# Mutational analysis of a minibinder against immunoglobulin superfamily member 10

The target was an Ig-like C2-type domain of human immunoglobulin superfamily member 10.

Target sequence: PPLINGLYTNRTVIKATAVRHSKKHFDCRAEGTPSPEVMWIMPDNIFLTAPYYGSRITVHKNGTLEIRNVRLSDSADFICVARNEGGESVLVVQLEVL

Starting binder sequence: SVEAELEKMSLEEALRLLDRVAANMPAVREHIRRQVAKRGSDEAARQELIRILAQLIEWVSRQ

Predicted structure:
């Protein structure tokens, strides 16, 4: 299965905080052979495949999720999935916005 | 289309399809089942699951 941020992980949960109106990044740098594809499952269950370029939300080609102008409503779980033919790895980010 | 075929499924059929499509992605499967279970009616759960399945199937198909 792919590595995420250098680790084999299937259910790693990290907790993060962000201040309202700021910009926040969450790394999900996947490594593997074949090269893995990265997808983020957003709190509203919209799937964003890297790369994605929205007005507030970017998923960079390397898998990093960027949230600009963070809002209180962004307090939620964000799930990164890295997948190739060899399997999947999953990172859960629990964001609390202050 | 995939979306048209999915729209014909009952909630039970859609859940069985989720289990098959995400057989190798247990954390994704568990997350989706939890989100769907939060809905206030079976029809709301079905509609959300169908939308999720369409996206998941497309993503898996590109691998």
């Amino acid at each position: 299965p792919p590595l995420i941020n250098g680790l084999y992980t299937n259910r790693t949960v990290i907790k993060a905080t962000a201040v309202r109106h700021s910009k926040k990044h969450f790394d999900c740098r996947a490594e593997g052979t074949p090269s893995p594809e990265v997808m983020w499952i957003m709190p509203d269950n919209i799937f964003l495949t890297a790369p994605y370029y929205g007005s507030r939300i970017t998923v960079h080609k390397n898998g990093t999720l960027e949230i600009r102008n963070v809002r209180l409503s962004d307090s939620a779980d964000f799930i990164c999935v890295a997948r190739n033919e060899g399997g999947e790895s999953v990172l859960v980010v629990q964001l609390e916005v202050l | 289309s995939v979306e048209a075929e999915l729209e014909k499924m009952s909630l039970e059929e859609a859940l069985r399809l989720l289990d098959r499509v995400a057989a190798n992605m247990p954390a994704v499967r568990e997350h989706i089942r939890r989100q769907v279970a939060k809905r206030g009616s079976d029809e709301a759960a079905r509609q959300e699951l169908i939308r999720i399945l369409a996206q998941l199937i497309e993503w898996v198909s590109r691998q």

All structures and binding effects described here were computational predictions, not laboratory measurements.

1. The first candidate carried N24->H and M25->N in a binder loop, where M25 rested against target E88 and N24 only grazed it. Computed binding went down relative to the starting design, which remained the reference. No reliable pose emerged, so the effect could not be traced to particular contacts.

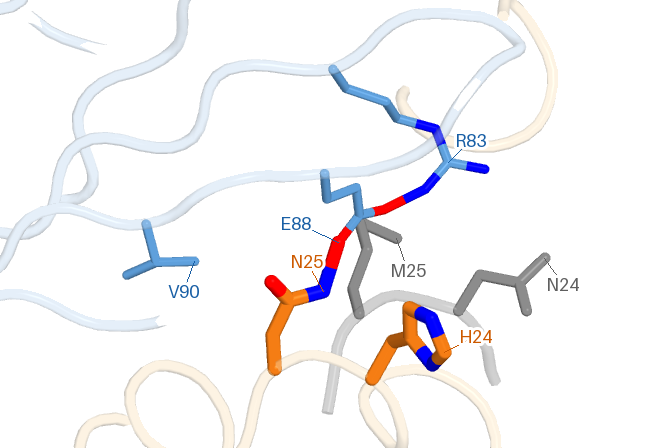
N24->H and M25->N beside target R83, E88 and V90, with old side chains in gray, new ones in orange and target residues in blue. The close-ups each come from a single predicted structure, whose polar contacts are dashed; some don't hold up in repeat predictions, and the text doesn't count them.

2. Q63->I replaced the binder's C-terminal residue, which brushed target R83. Computed binding was essentially unchanged, and the mutation was not kept. The isoleucine lay against target R83, N84 and E85, polar residues that probably offered a hydrophobic side chain little reward.

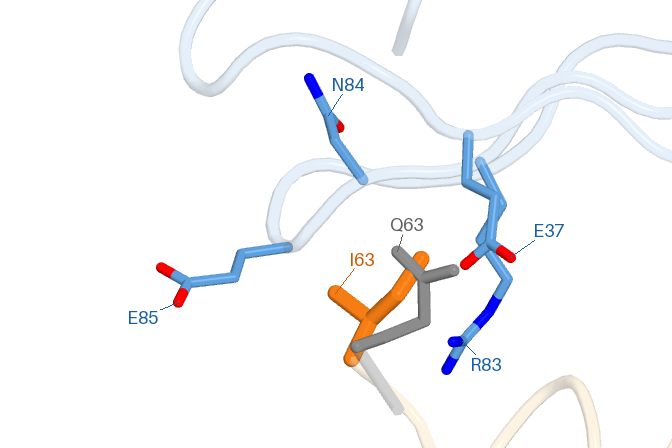
Q63->I with target E37, R83, N84 and E85.

3. R51->K and L56->Q both fell in binder helix 4, where R51 hydrogen-bonded to the backbone of target D44 and L56 contacted target F47. Computed binding dropped sharply, and the binder could not be placed reliably. A polar glutamine beside the aromatic ring may have been costly, although neither mutation was tested alone.

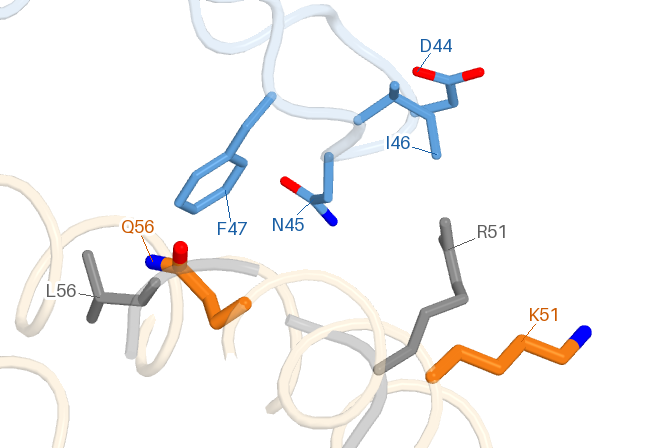
R51->K and L56->Q with target D44, N45, I46 and F47.

4. W59->H exchanged a helix 4 tryptophan that lay across target E37, M39, V81 and R83. Computed binding held level, and the tryptophan stayed. In a shifted pose, the histidine touched target M39 and F47 and hydrogen-bonded to target T49. Contacts gained and lost elsewhere may have roughly cancelled.

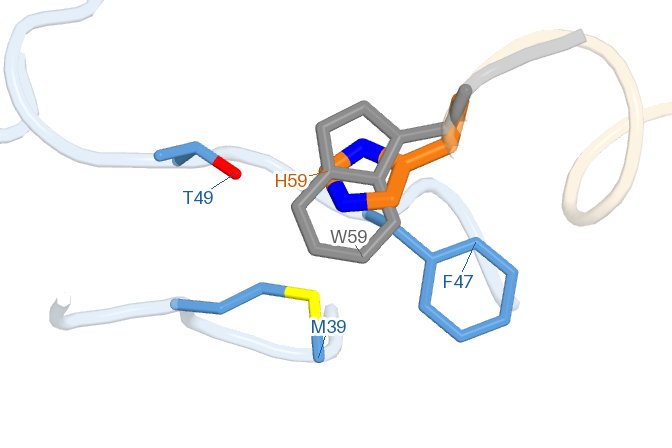
W59->H with target M39, F47 and T49, the old binder overlaid on the new pose.

5. V28->A shortened a helix 3 side chain that sat against target I41. This lowered computed binding. There was no dependable pose to inspect, but alanine plausibly supplied too little bulk to reach this hydrophobic part of the target's strands.

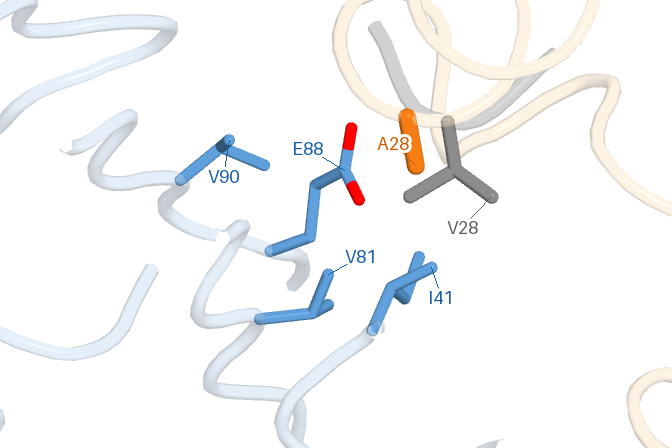
V28->A with target I41, V81, E88 and V90.

6. A27->G in helix 3 was paired with E48->R in helix 4. The alanine had contacted target V90, and the glutamate had hydrogen-bonded to target N45. Computed binding fell, and the pose was uncertain. Glycine may have loosened the helix, but its effect could not be separated from the charge reversal.

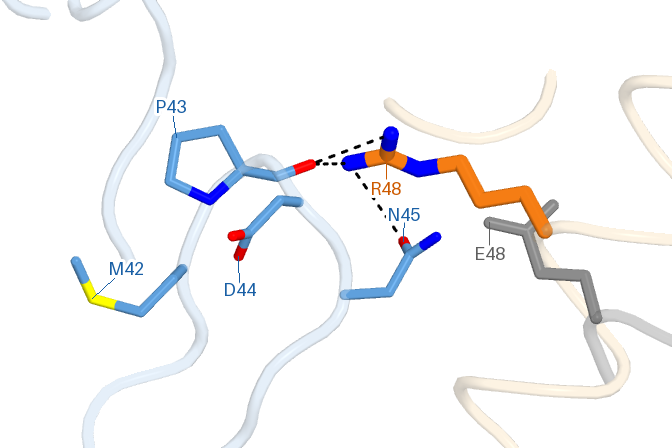
E48->R with target M42, P43, D44 and N45.

7. H31->Y in helix 3 came with I52->L in helix 4. The histidine had touched target I79, and the isoleucine target N45 and F47. Computed binding rose sharply, and this candidate became the reference. The leucine kept the same partners, whereas the tyrosine spanned target I41, N45 and I79 and hydrogen-bonded to N45. Further hydrogen bonds joined the backbone of binder A27 and V28 to target E88, and binder Q35 to target N45, although binder R62 lost its salt bridge to target E37. Tyrosine's ring and hydroxyl seemed suited to a hydrophobic patch with a polar edge, but the gain could be credited only to the pair.

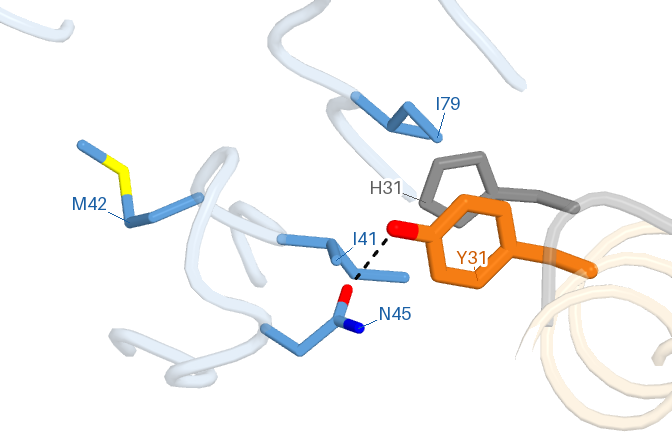
H31->Y with target I41, M42, N45 and I79.

8. A27->R lengthened a helix 3 residue whose backbone now hydrogen-bonded to target E88. Computed binding went down. The arginine kept that bond, contacted target N10, E88 and V90, and bonded to the N10 backbone, while binder R51 lost its bond to target D44. These contacts did not clearly explain the decline; confining a long, flexible side chain may have outweighed the gains.

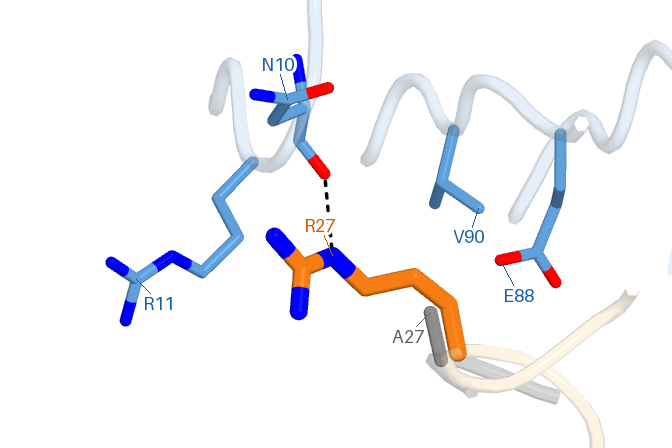
A27->R with target N10, R11, E88 and V90.

9. N24->L and P26->Y altered the binder where its loop entered helix 3. The asparagine had lightly touched target R83, N84, E85, G87 and E88, and the proline had grazed E88. A large fall in computed binding followed, with no trustworthy pose. The original residues may have mattered more for shaping this junction than for their contacts.

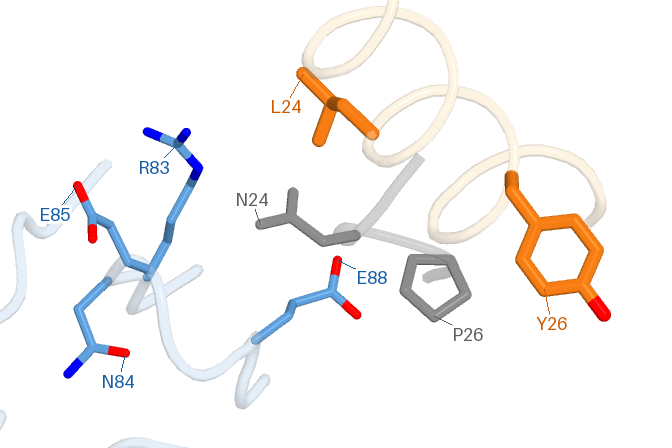
N24->L and P26->Y overlaid on the reference pose, with target R83, N84, E85 and E88.

10. V28->I in helix 3 and V60->L in helix 4 enlarged valines that contacted target V81 and R83, respectively. Computed binding stayed about the same, and neither was retained. The isoleucine met target I41 and F47 while preserving the backbone bond to target E88, and the leucine remained against target R83. Both sites apparently tolerated an extra carbon.

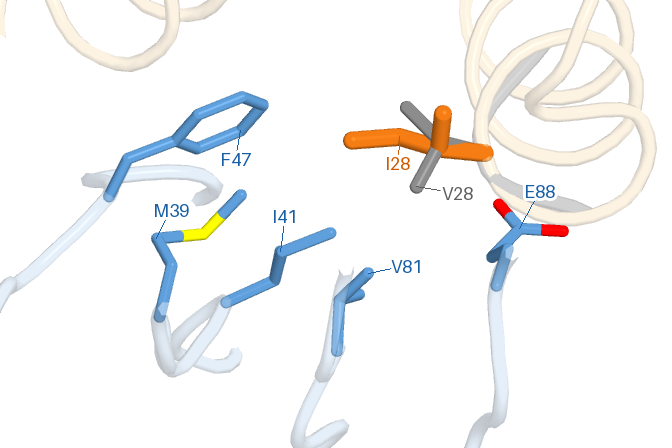
V28->I with target M39, I41, F47, V81 and E88.

11. A27->L and E48->G replaced the helix 3 alanine, backbone-bonded to target E88, and the helix 4 glutamate, bonded to target N45. Computed binding declined. The leucine kept the backbone bond and touched target N10, R11, E88 and V90. The glycine made no persistent contact, and binder R51 lost its bond to target D44. Excess length at position 27 or a glycine-weakened helix could have been responsible.

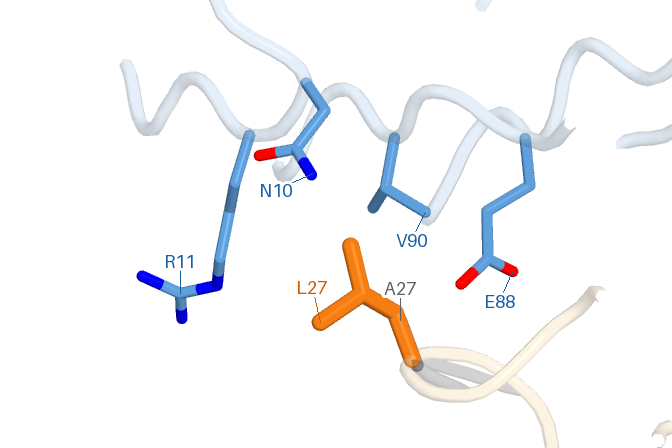
A27->L with target N10, R11, E88 and V90.

12. M25->E introduced a charge in the binder loop, where methionine lay against target R83 and E88. Computed binding fell steeply. The glutamate formed a salt bridge with target R83 but also sat close to the negatively charged target E88. Repulsion, together with the loss of methionine's nonpolar surface, probably outweighed the attraction.

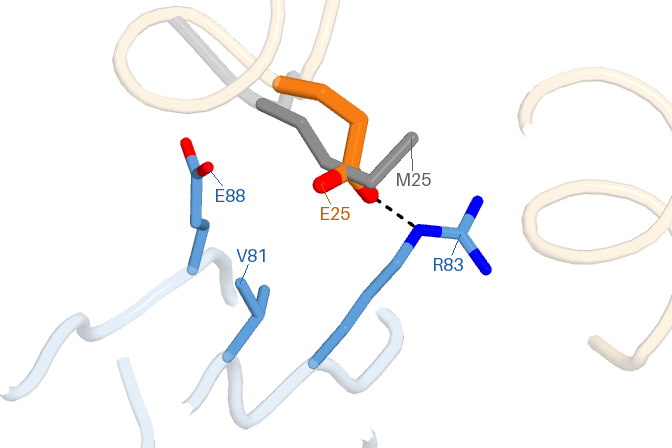
M25->E with target V81, R83 and E88.

13. I32->Y in helix 3 accompanied R51->S in helix 4. The isoleucine had skimmed target F47, and the arginine had bonded to the backbone of target D44. Computed binding went down by a wide margin. The pose shifted, and the serine scarcely reached the target. Binder Y32 contacted target I41 and I79 and bonded to target N45, while binder Y31 lost its hold on I41 and N45, suggesting that the two tyrosines competed for one site.

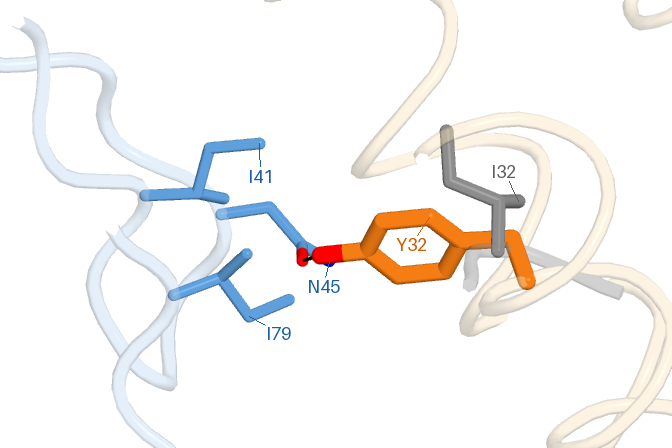
I32->Y with target I41, N45 and I79, the old binder overlaid on the new pose.

14. E48->I replaced the helix 4 glutamate that hydrogen-bonded to target N45. No appreciable change in computed binding resulted, and the reference stood. The isoleucine only brushed target N45, and the bond from binder R51 to target D44 disappeared, so both hydrogen bonds appeared dispensable.

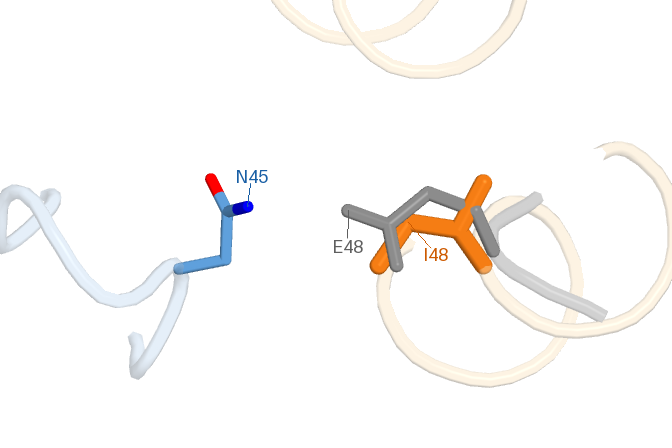
E48->I with target N45.

15. A27->V placed a small branched side chain on the helix 3 residue whose backbone bonded to target E88. Computed binding remained comparable, and alanine was kept. Valine preserved the bond and added contacts with target E88 and V90. Set beside arginine and leucine, it suggested that this position accepted compact residues but gained little from added contact.

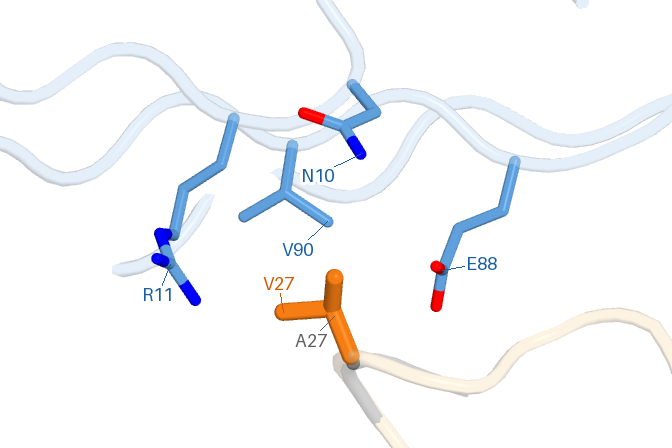
A27->V with target N10, R11, E88 and V90.

16. W59->F substituted a smaller ring for the helix 4 tryptophan, which in this reference covered target E37, V38, M39, T49, V81 and R83. Computed binding went up, and the mutation was adopted. Phenylalanine retained all those partners except V81. Binder N24 gained hydrogen bonds to target R83 and the N84 backbone, plus contact with target G87, while binder E48 and R51 lost their bonds to the target. A compact ring, less polar than histidine, may have let the loop settle closer while preserving hydrophobic contact.

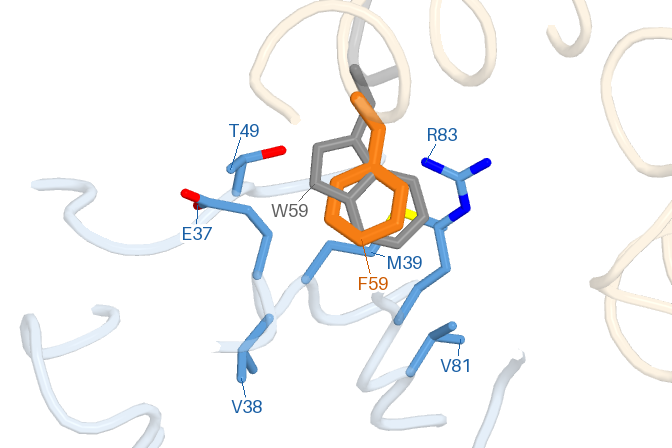
W59->F with target E37, V38, M39, T49, V81 and R83.

Candidate 16 was the best design overall, carrying H31->Y, I52->L and W59->F, with computed binding far above that of the starting design.

Final binder sequence: SVEAELEKMSLEEALRLLDRVAANMPAVREYIRRQVAKRGSDEAARQELIRLLAQLIEFVSRQ

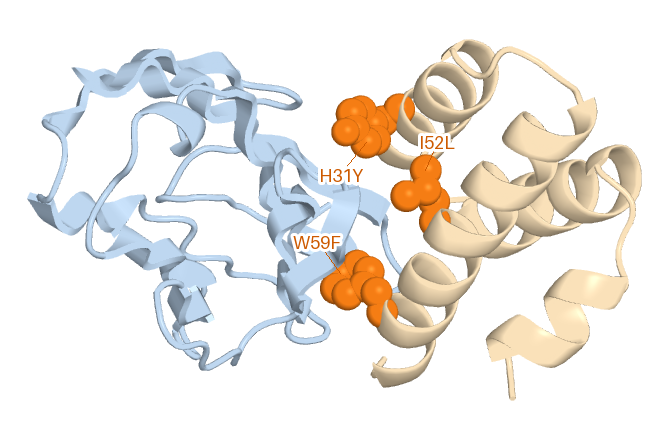
The final complex, with the target in pale blue, the binder in pale orange and the side chains from H31->Y, I52->L and W59->F as orange spheres.

Taken together, the predictions favored hydrophobic coverage of the target's strands, edged with hydrogen bonds. The preferred binder set tyrosine at position 31 against target I41, N45 and I79, together with leucine at 52 against target N45 and F47. Phenylalanine suited position 59, over target M39 and its neighbors, and position 28 called for valine or isoleucine. Near target R83 and E88, the predictions favored retaining binder N24, an uncharged M25, P26 and a compact residue at 27. In the final model, binder Q35 and Q55 added hydrogen bonds around target N45, and binder E30 and R62 formed salt bridges with target R11 and E37, although none of these positions was varied.

The changes to avoid, by computed binding, were a negative charge at binder position 25, arginine at 27 and alanine at 28. Helix glycines, glutamine at 56 and a second tyrosine at 32 were also suspect, though each was tested only alongside another mutation.